# Minibinder mutants against a MIP18 family-like domain-containing protein

The target is a MIP18 family-like domain-containing protein.

Target sequence: MSEEIAVDSQELGEKIVTVLKTIYDPEIPVDIYELGLIYDVFVNEENEVKILMTLTSPNCPVAESLPAEVEEKVKSLDLVSDAEVEITFDPPWTQDLMSEEAKLELGLL

Starting binder: PSPEELAMYQRELAFLQGIFKMLKRMLLPLYEALVEAEKAGDKKGKKEAKKLKREIDAIERPKNMVLRMMREGRELMNQ

In silico complex, binder last:
Amino acid sequence: MSEEIAVDSQELGEKIVTVLKTIYDPEIPVDIYELGLIYDVFVNEENEVKILMTLTSPNCPVAESLPAEVEEKVKSLDLVSDAEVEITFDPPWTQDLMSEEAKLELGLL
Amino acid sequence: PSPEELAMYQRELAFLQGIFKMLKRMLLPLYEALVEAEKAGDKKGKKEAKKLKREIDAIERPKNMVLRMMREGRELMNQ
């Protein structure tokens, strides 16, 4: 019999997405999740989170602060034991990576 | 579509986009509060998180309806 059901990866993933939706890009007024900056989220058995993400350009003025904000906010979740962000530009970000919701909000569709 | 129909669709989409943006703005502080409630991990924080999820759902439903209307209007313009 399970005493307390351990939080499965789906529930933790949903909480991580909720956090990501509170973090905004300063140049494009859309949260980084809908903007398509998050390429992958990995959670291991110890609830260590790795986030693979990008920036809207390599010369983005928030190249240091935005990844740090993501890391800190995700790490602050009670179930998360550690959080680490890896920045990549492969593939480079393009507007096509934005969600349909974001594109409609910005009038790009 | 005729030029008159295209103009009508464009006005409707602009109106819907305004509503959509307003609903998203209402959601942001609720999502931020939910993040804070879930940080606590105690019984009080879990109760607050449940309340916030209900409030969020009440805004997400009309937001998703507006999103569908915007999608349908865009499809009509592209015919």

All structures and binding outcomes here are computed predictions, untested by experiment.

## Arginine in place of Phe20, alanine in place of Tyr31, tryptophan in place of Leu67

With these three mutations in the binder, predicted binding is far weaker than for the starting design, which remains the template (the best design so far, on which each mutant is built). In the template, Phe20 lies against target Glu101 and Glu105, Tyr31 against target Thr18, and Leu67 against target Glu101. The mutant cannot be placed reliably on the target, and no single mutation can be blamed.

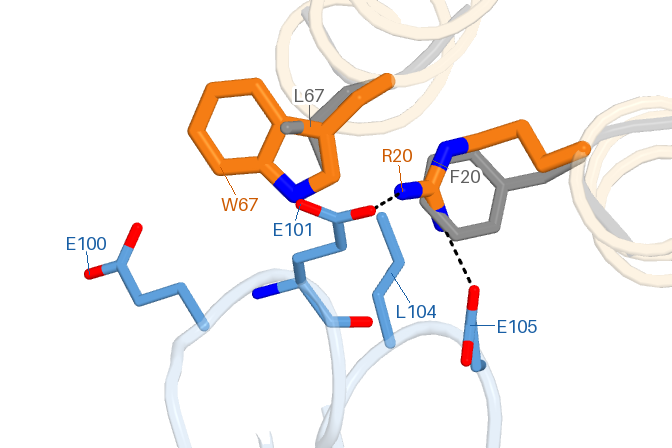
Arginine in place of Phe20 and tryptophan in place of Leu67, with old side chains gray, new ones orange, and target Glu100, Glu101, Leu104 and Glu105 blue. Here and below, any dashes link polar atoms that lie close in one sampled model; the text follows the consensus of the predictions, so the two can differ.

## Arginine in place of Lys63

With arginine in place of Lys63, the binder is predicted to hold the target about as firmly. Either side chain reaches from helix 2 to form a salt bridge with target Glu101, so the positive charge seems to matter more than the group carrying it. The template keeps lysine.

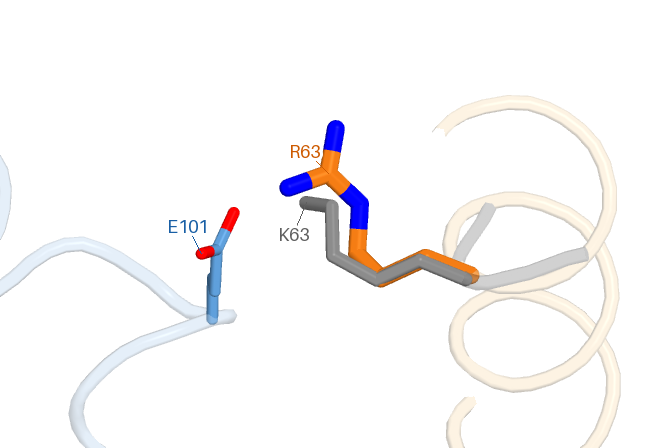
Arginine in place of Lys63, with target Glu101.

## Tyrosine in place of Glu38

Per the model, tyrosine in place of Glu38 greatly boosts affinity. The glutamate, on helix 1, rests only against target Lys15, whereas tyrosine also reaches target Thr18 and Leu77. Binder Tyr31 meanwhile trades target Thr18 for target Lys21. The ring probably covers the nonpolar parts of this patch better than a carboxylate can. This mutant becomes the template.

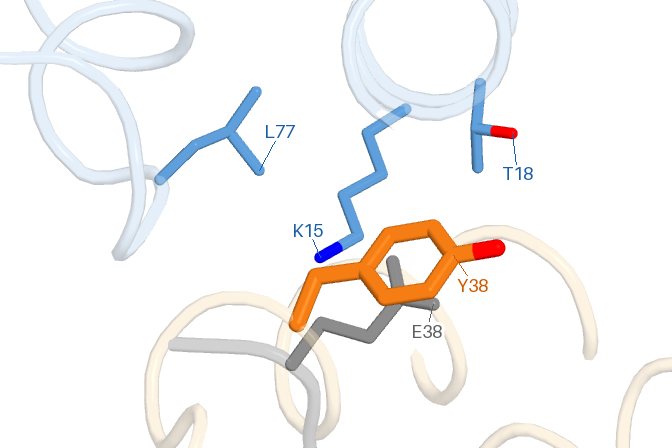
Tyrosine in place of Glu38, with target Lys15, Thr18 and Leu77.

## Isoleucine in place of Arg71

With isoleucine in place of Arg71, computed binding goes down sharply. Isoleucine still touches target Glu100 but cannot form arginine's salt bridge to it, and binder Leu67 loses contact with target Leu104. This part of helix 2 appears to need charge pairing as well as packing. Arg71 stays.

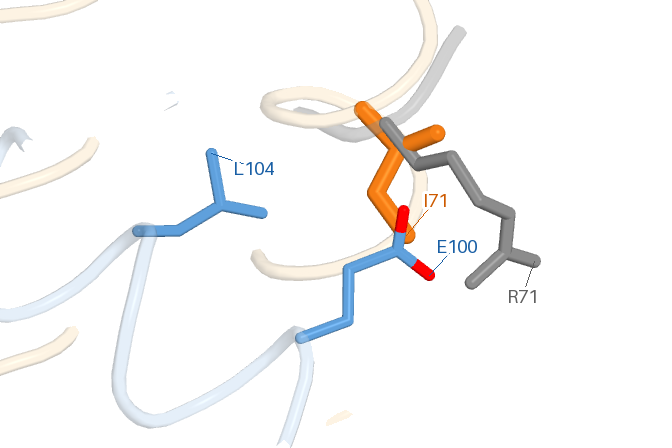
Isoleucine in place of Arg71, with target Glu100 and Leu104.

## Leucine in place of Lys24, tryptophan in place of Tyr38, aspartate in place of Lys39

Set against the template, this triple mutant is far inferior in predicted binding and is dropped. In the template, Lys24 forms salt bridges with target Asp31, Glu101 and Glu105, Tyr38 covers the patch around target Leu77, and Lys39 touches target Ser76. The mutant has no dependable binding mode. Removing a positive charge from among acidic residues is a plausible cause, but it is not tested alone.

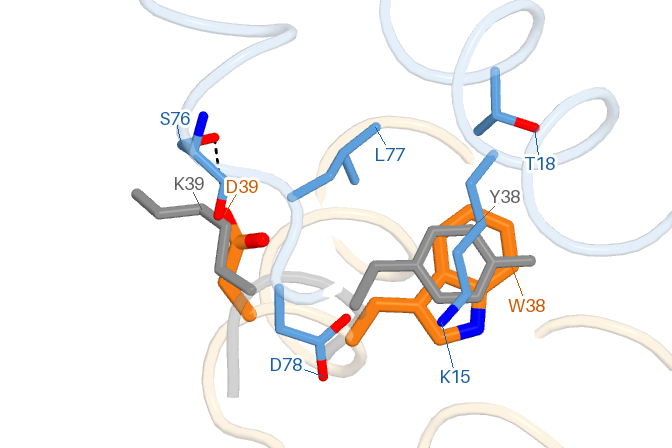
Tryptophan in place of Tyr38 and aspartate in place of Lys39, with target Lys15, Thr18, Ser76, Leu77 and Asp78.

## Tyrosine in place of Leu13

The mutant with tyrosine in place of Leu13 is expected to gain affinity. The leucine, on helix 1, makes no lasting contact with the target. Tyrosine lies against target Leu104 and hydrogen-bonds to its backbone, suggesting that a longer side chain with a polar tip usefully extends the interface. Tyr13 joins the template.

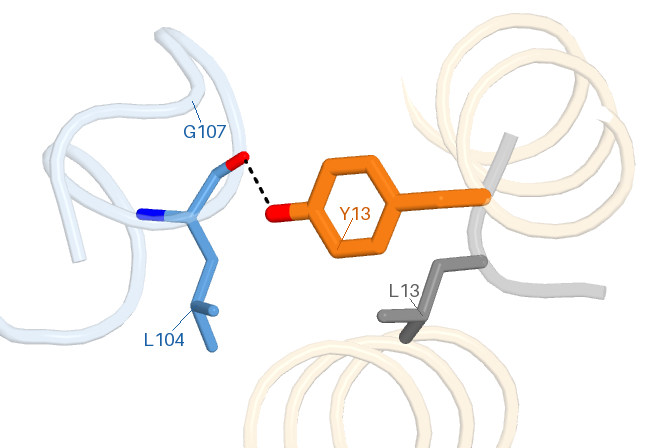
Tyrosine in place of Leu13, with target Leu104 and Gly107.

## Histidine in place of Lys24, methionine in place of Tyr38, arginine in place of Gly41

With these three mutations present, modelled binding is far weaker than for the template, and none is kept. They remove the lysine that pairs with target Glu101 and Glu105, take away the ring beside target Leu77, and enlarge a loop residue that only grazes target Asp78. The resulting complex is too uncertain to show new contacts. Loss of the charge, the ring or both could be responsible.

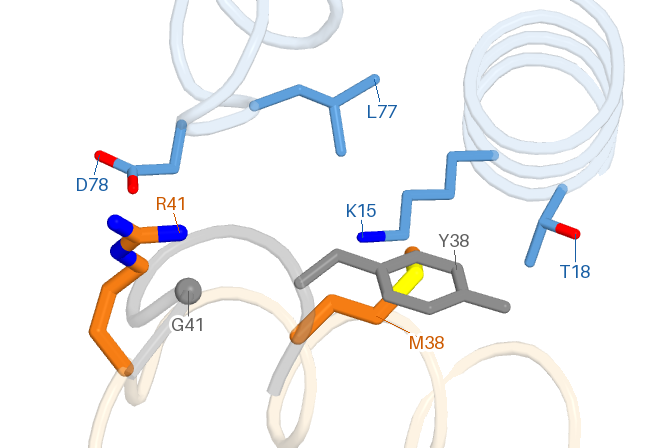
Methionine in place of Tyr38 and arginine in place of Gly41, with target Lys15, Thr18, Leu77 and Asp78.

## Glycine in place of Lys63

With glycine in place of Lys63, the binder is predicted to hold the target much less firmly. The salt bridge to target Glu101 disappears, and binder Lys24 also loses its packing and salt bridge with target Glu105. Since arginine is tolerated here, the missing charge is a likely cause, although glycine may also loosen helix 2. Lys63 stays.

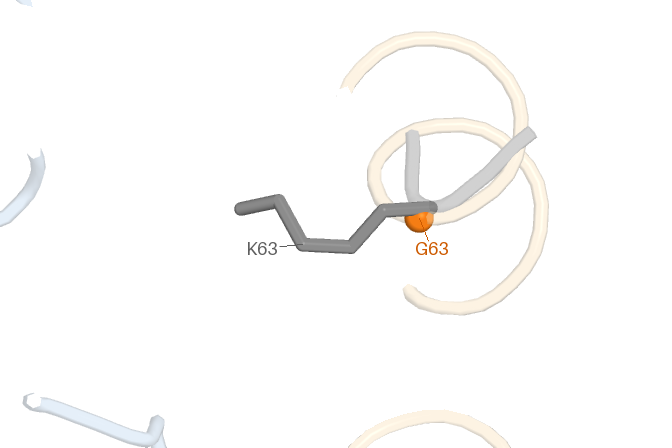
Glycine in place of Lys63, with the old binder laid onto the new pose and no target residue near enough to draw.

## Threonine in place of Tyr13

Per the model, threonine in place of Tyr13 lowers affinity. Threonine, apparently too short, loses both the packing and the backbone hydrogen bond with target Leu104. Binder Gln17 and Arg74 lose their hydrogen bonds to the target backbone, and binder Lys24 its packing against target Glu105. A new salt bridge from binder Arg74 to target Glu100 evidently does not compensate. Tyr13 stays.

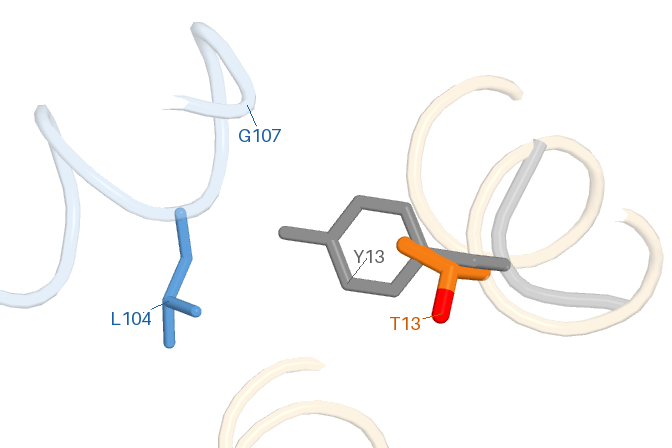
Threonine in place of Tyr13, with target Leu104 and Gly107.

## Alanine in place of Lys39

With alanine in place of Lys39, predicted binding stays about level. Alanine touches target Ser76 as lysine does, so the long charged chain seems to add little at this end of helix 1. The template is unchanged.

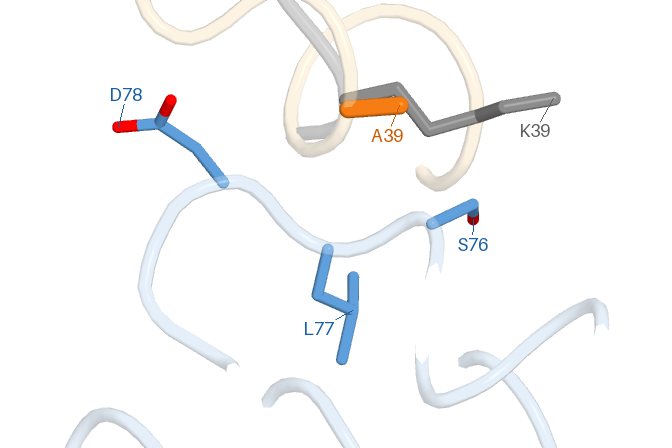
Alanine in place of Lys39, with target Ser76, Leu77 and Asp78.

## Leucine in place of Phe20, alanine in place of Lys39, valine in place of Arg74

Set against the template, this triple mutant is superior in predicted binding, and all three mutations are carried forward. Leu20 keeps phenylalanine's contact with target Glu105 but not Glu101, and Ala39 still meets target Ser76. Arg74 touches target Gly107 and Leu109 and hydrogen-bonds to their backbone, whereas Val74 simply rests against Leu109.

These contacts do not readily explain the gain. Ala39 alone is neutral, which points toward Leu20, Val74 or the combination, without singling any out.

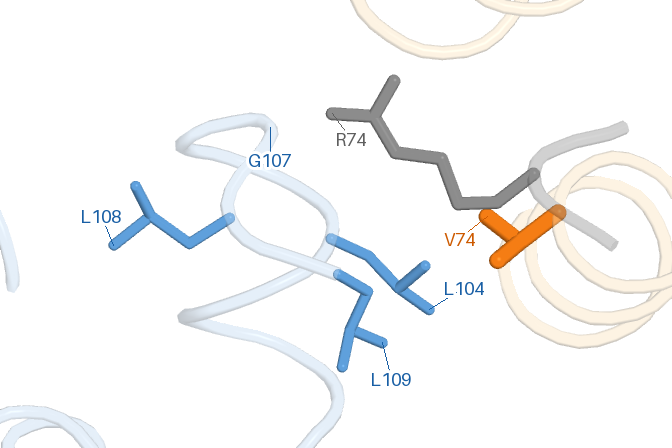
Valine in place of Arg74, with target Leu104, Gly107, Leu108 and Leu109.

## Tryptophan in place of Tyr38

The mutant with tryptophan in place of Tyr38 is expected to keep roughly the template's affinity. Both rings cover target Lys15, Thr18 and Leu77. A backbone-to-backbone hydrogen bond with target Asp78 is lost at no evident cost, as are the contacts of binder Tyr31 with target Lys21 and binder Leu34 with target Thr18. Either large ring seems to serve, making tryptophan an unlikely sole cause of the drop in its earlier triple mutant. The template keeps tyrosine.

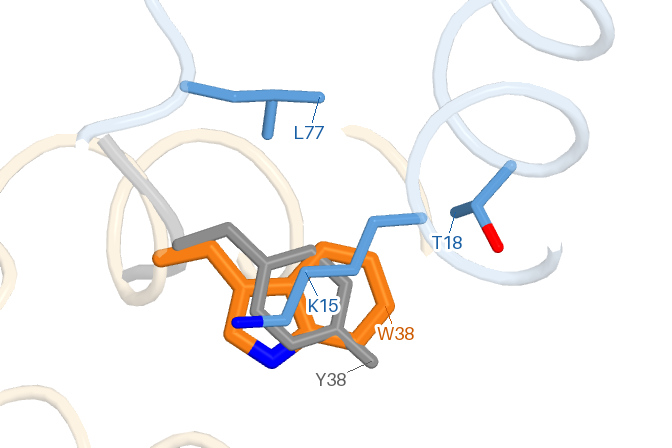
Tryptophan in place of Tyr38, with target Lys15, Thr18 and Leu77.

## Glutamine in place of Glu32

With glutamine in place of Glu32, computed binding is about the same as for the template. The two similarly shaped side chains both lean from helix 1 onto target Thr22, a contact that apparently needs no charge. Glu32 stays.

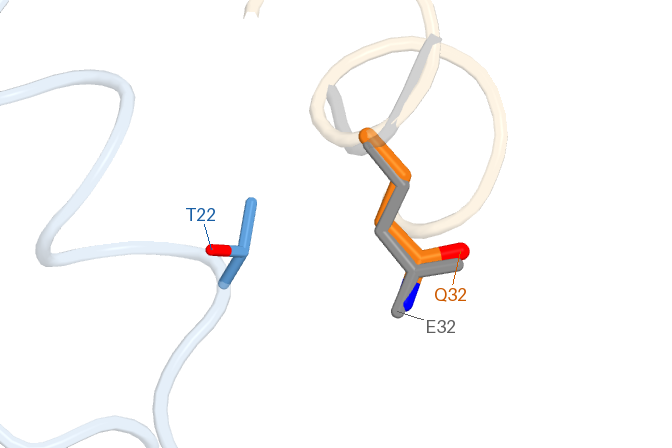
Glutamine in place of Glu32, with target Thr22.

## Aspartate in place of Val74

With aspartate in place of Val74, the binder is predicted to hold the target far less firmly. Valine sits against target Leu109, while the mutant yields no trustworthy placement. Both arginine and valine are accommodated here, so the problem is probably a negative charge beside a leucine at the target's acid-rich end. Val74 stays.

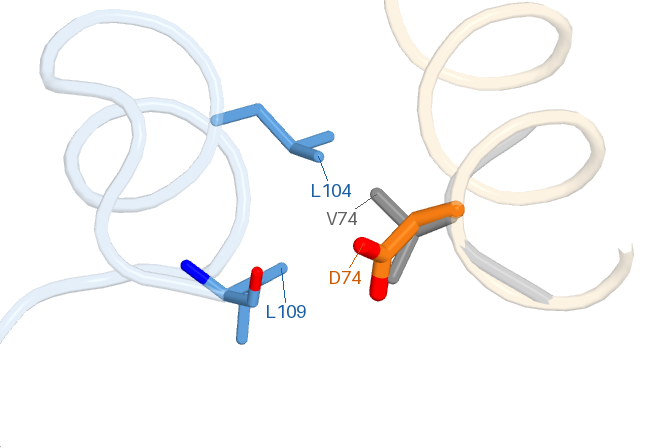
Aspartate in place of Val74, laid onto the template's pose, with target Leu104 and Leu109.

## Arginine in place of Gly41

Per the model, arginine in place of Gly41 probably does not alter affinity. Arginine lies against target Asp78, which glycine hardly reaches, but forms no salt bridge. Extra contact from this loop seems to be worth little, and the template keeps glycine.

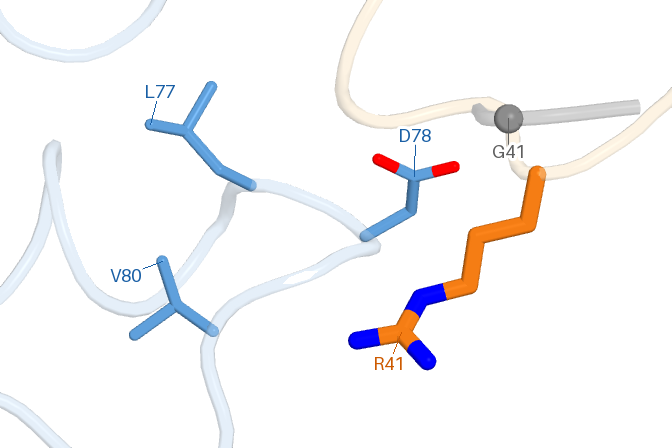
Arginine in place of Gly41, with target Leu77, Asp78 and Val80.

## Valine in place of Gln17, arginine in place of Gly41, asparagine in place of Arg71

With these three mutations, modelled binding goes down, and the template stands. Gln17's hydrogen bond to the backbone of target Glu105 and Arg71's salt bridge with target Glu100 give way to glancing contacts, and binder Leu67 loses target Leu104. Arg41 gains hydrogen bonds to the backbone of target Ser76 and Leu77. Since it is neutral alone, the loss likely arises at binder position 17, 71 or both.

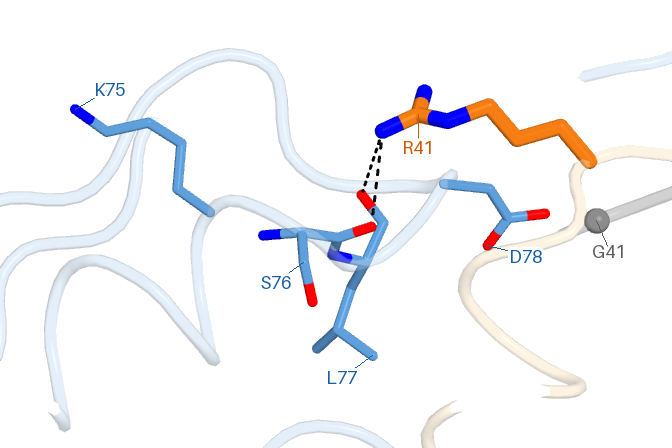
Arginine in place of Gly41, with target Lys75, Ser76, Leu77 and Asp78.

## Tyrosine in place of Leu67

Set against the template, the mutant with tyrosine in place of Leu67 is inferior in predicted binding. Tyrosine keeps leucine's contacts with target Glu101 and Leu104 and adds packing and a hydrogen bond with target Glu100, while binder Leu20 picks up target Glu101. The contacts therefore do not explain the loss, though the ring may be too bulky for this part of helix 2. Leu67 stays.

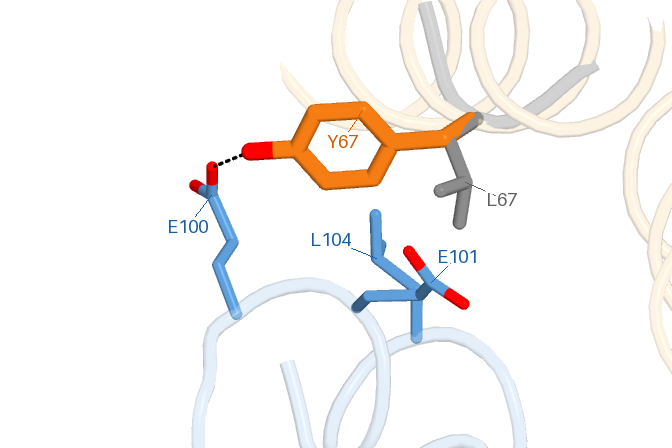
Tyrosine in place of Leu67, with target Glu100, Glu101 and Leu104.

## Valine in place of Tyr38

The mutant with valine in place of Tyr38 is expected to lose a great deal of affinity. Valine reaches only target Lys15, giving up target Thr18, Leu77 and the backbone hydrogen bond with Asp78. Binder Tyr31 also loses target Lys21. Glutamate makes the same limited contact here, suggesting that the patch needs a broad side chain and that being nonpolar is not enough. Tyr38 stays.

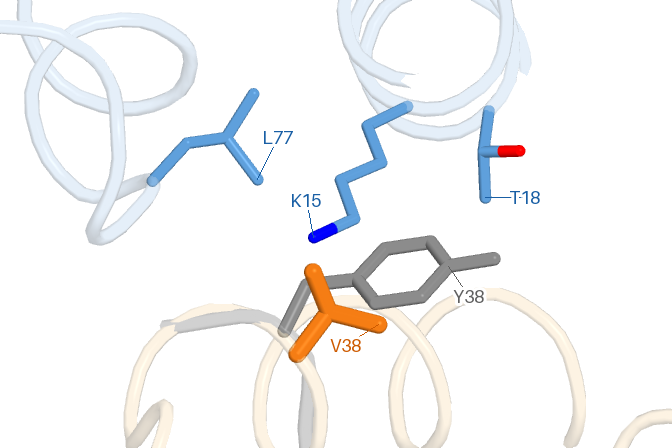
Valine in place of Tyr38, with target Lys15, Thr18 and Leu77.

## The best design and what the target wants

Best design: PSPEELAMYQREYAFLQGILKMLKRMLLPLYEALVEAYAAGDKKGKKEAKKLKREIDAIERPKNMVLRMMREGVELMNQ

This design has tyrosine in place of both Leu13 and Glu38, leucine in place of Phe20, alanine in place of Lys39 and valine in place of Arg74. Its interface is modelled with confidence, and its predicted binding is far better than that of the start.

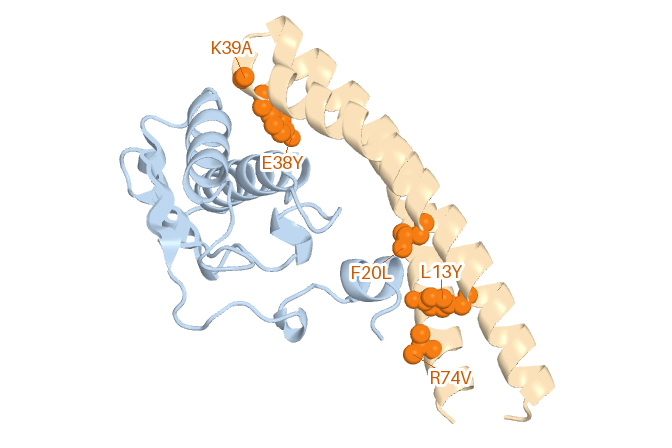
The whole final complex, with the target pale blue, the binder pale orange and side chains that differ from the start as orange spheres.

The predictions favor positive charge facing the target's Glu100, Glu101 and Glu105. That means lysine or arginine at binder position 63, arginine at 71 and probably lysine at 24, although the last is only changed alongside other residues.

They also favor aromatic rings at both ends of helix 1's contact surface. Tyrosine or tryptophan at binder position 38 spans target Lys15, Thr18 and Leu77, and tyrosine at 13 reaches target Leu104 and its backbone. Modest nonpolar side chains suit the binder's other positions near the acidic stretch: leucine at 67 and, as tested together, leucine at 20 and valine at 74. Binder positions 32, 39 and 41 tolerate the single mutations tried.

The predictions disfavor removing the binder's salt bridges, short side chains at 13 or 38, a negative charge at 74, and a bulky ring at 67, even one that adds contacts.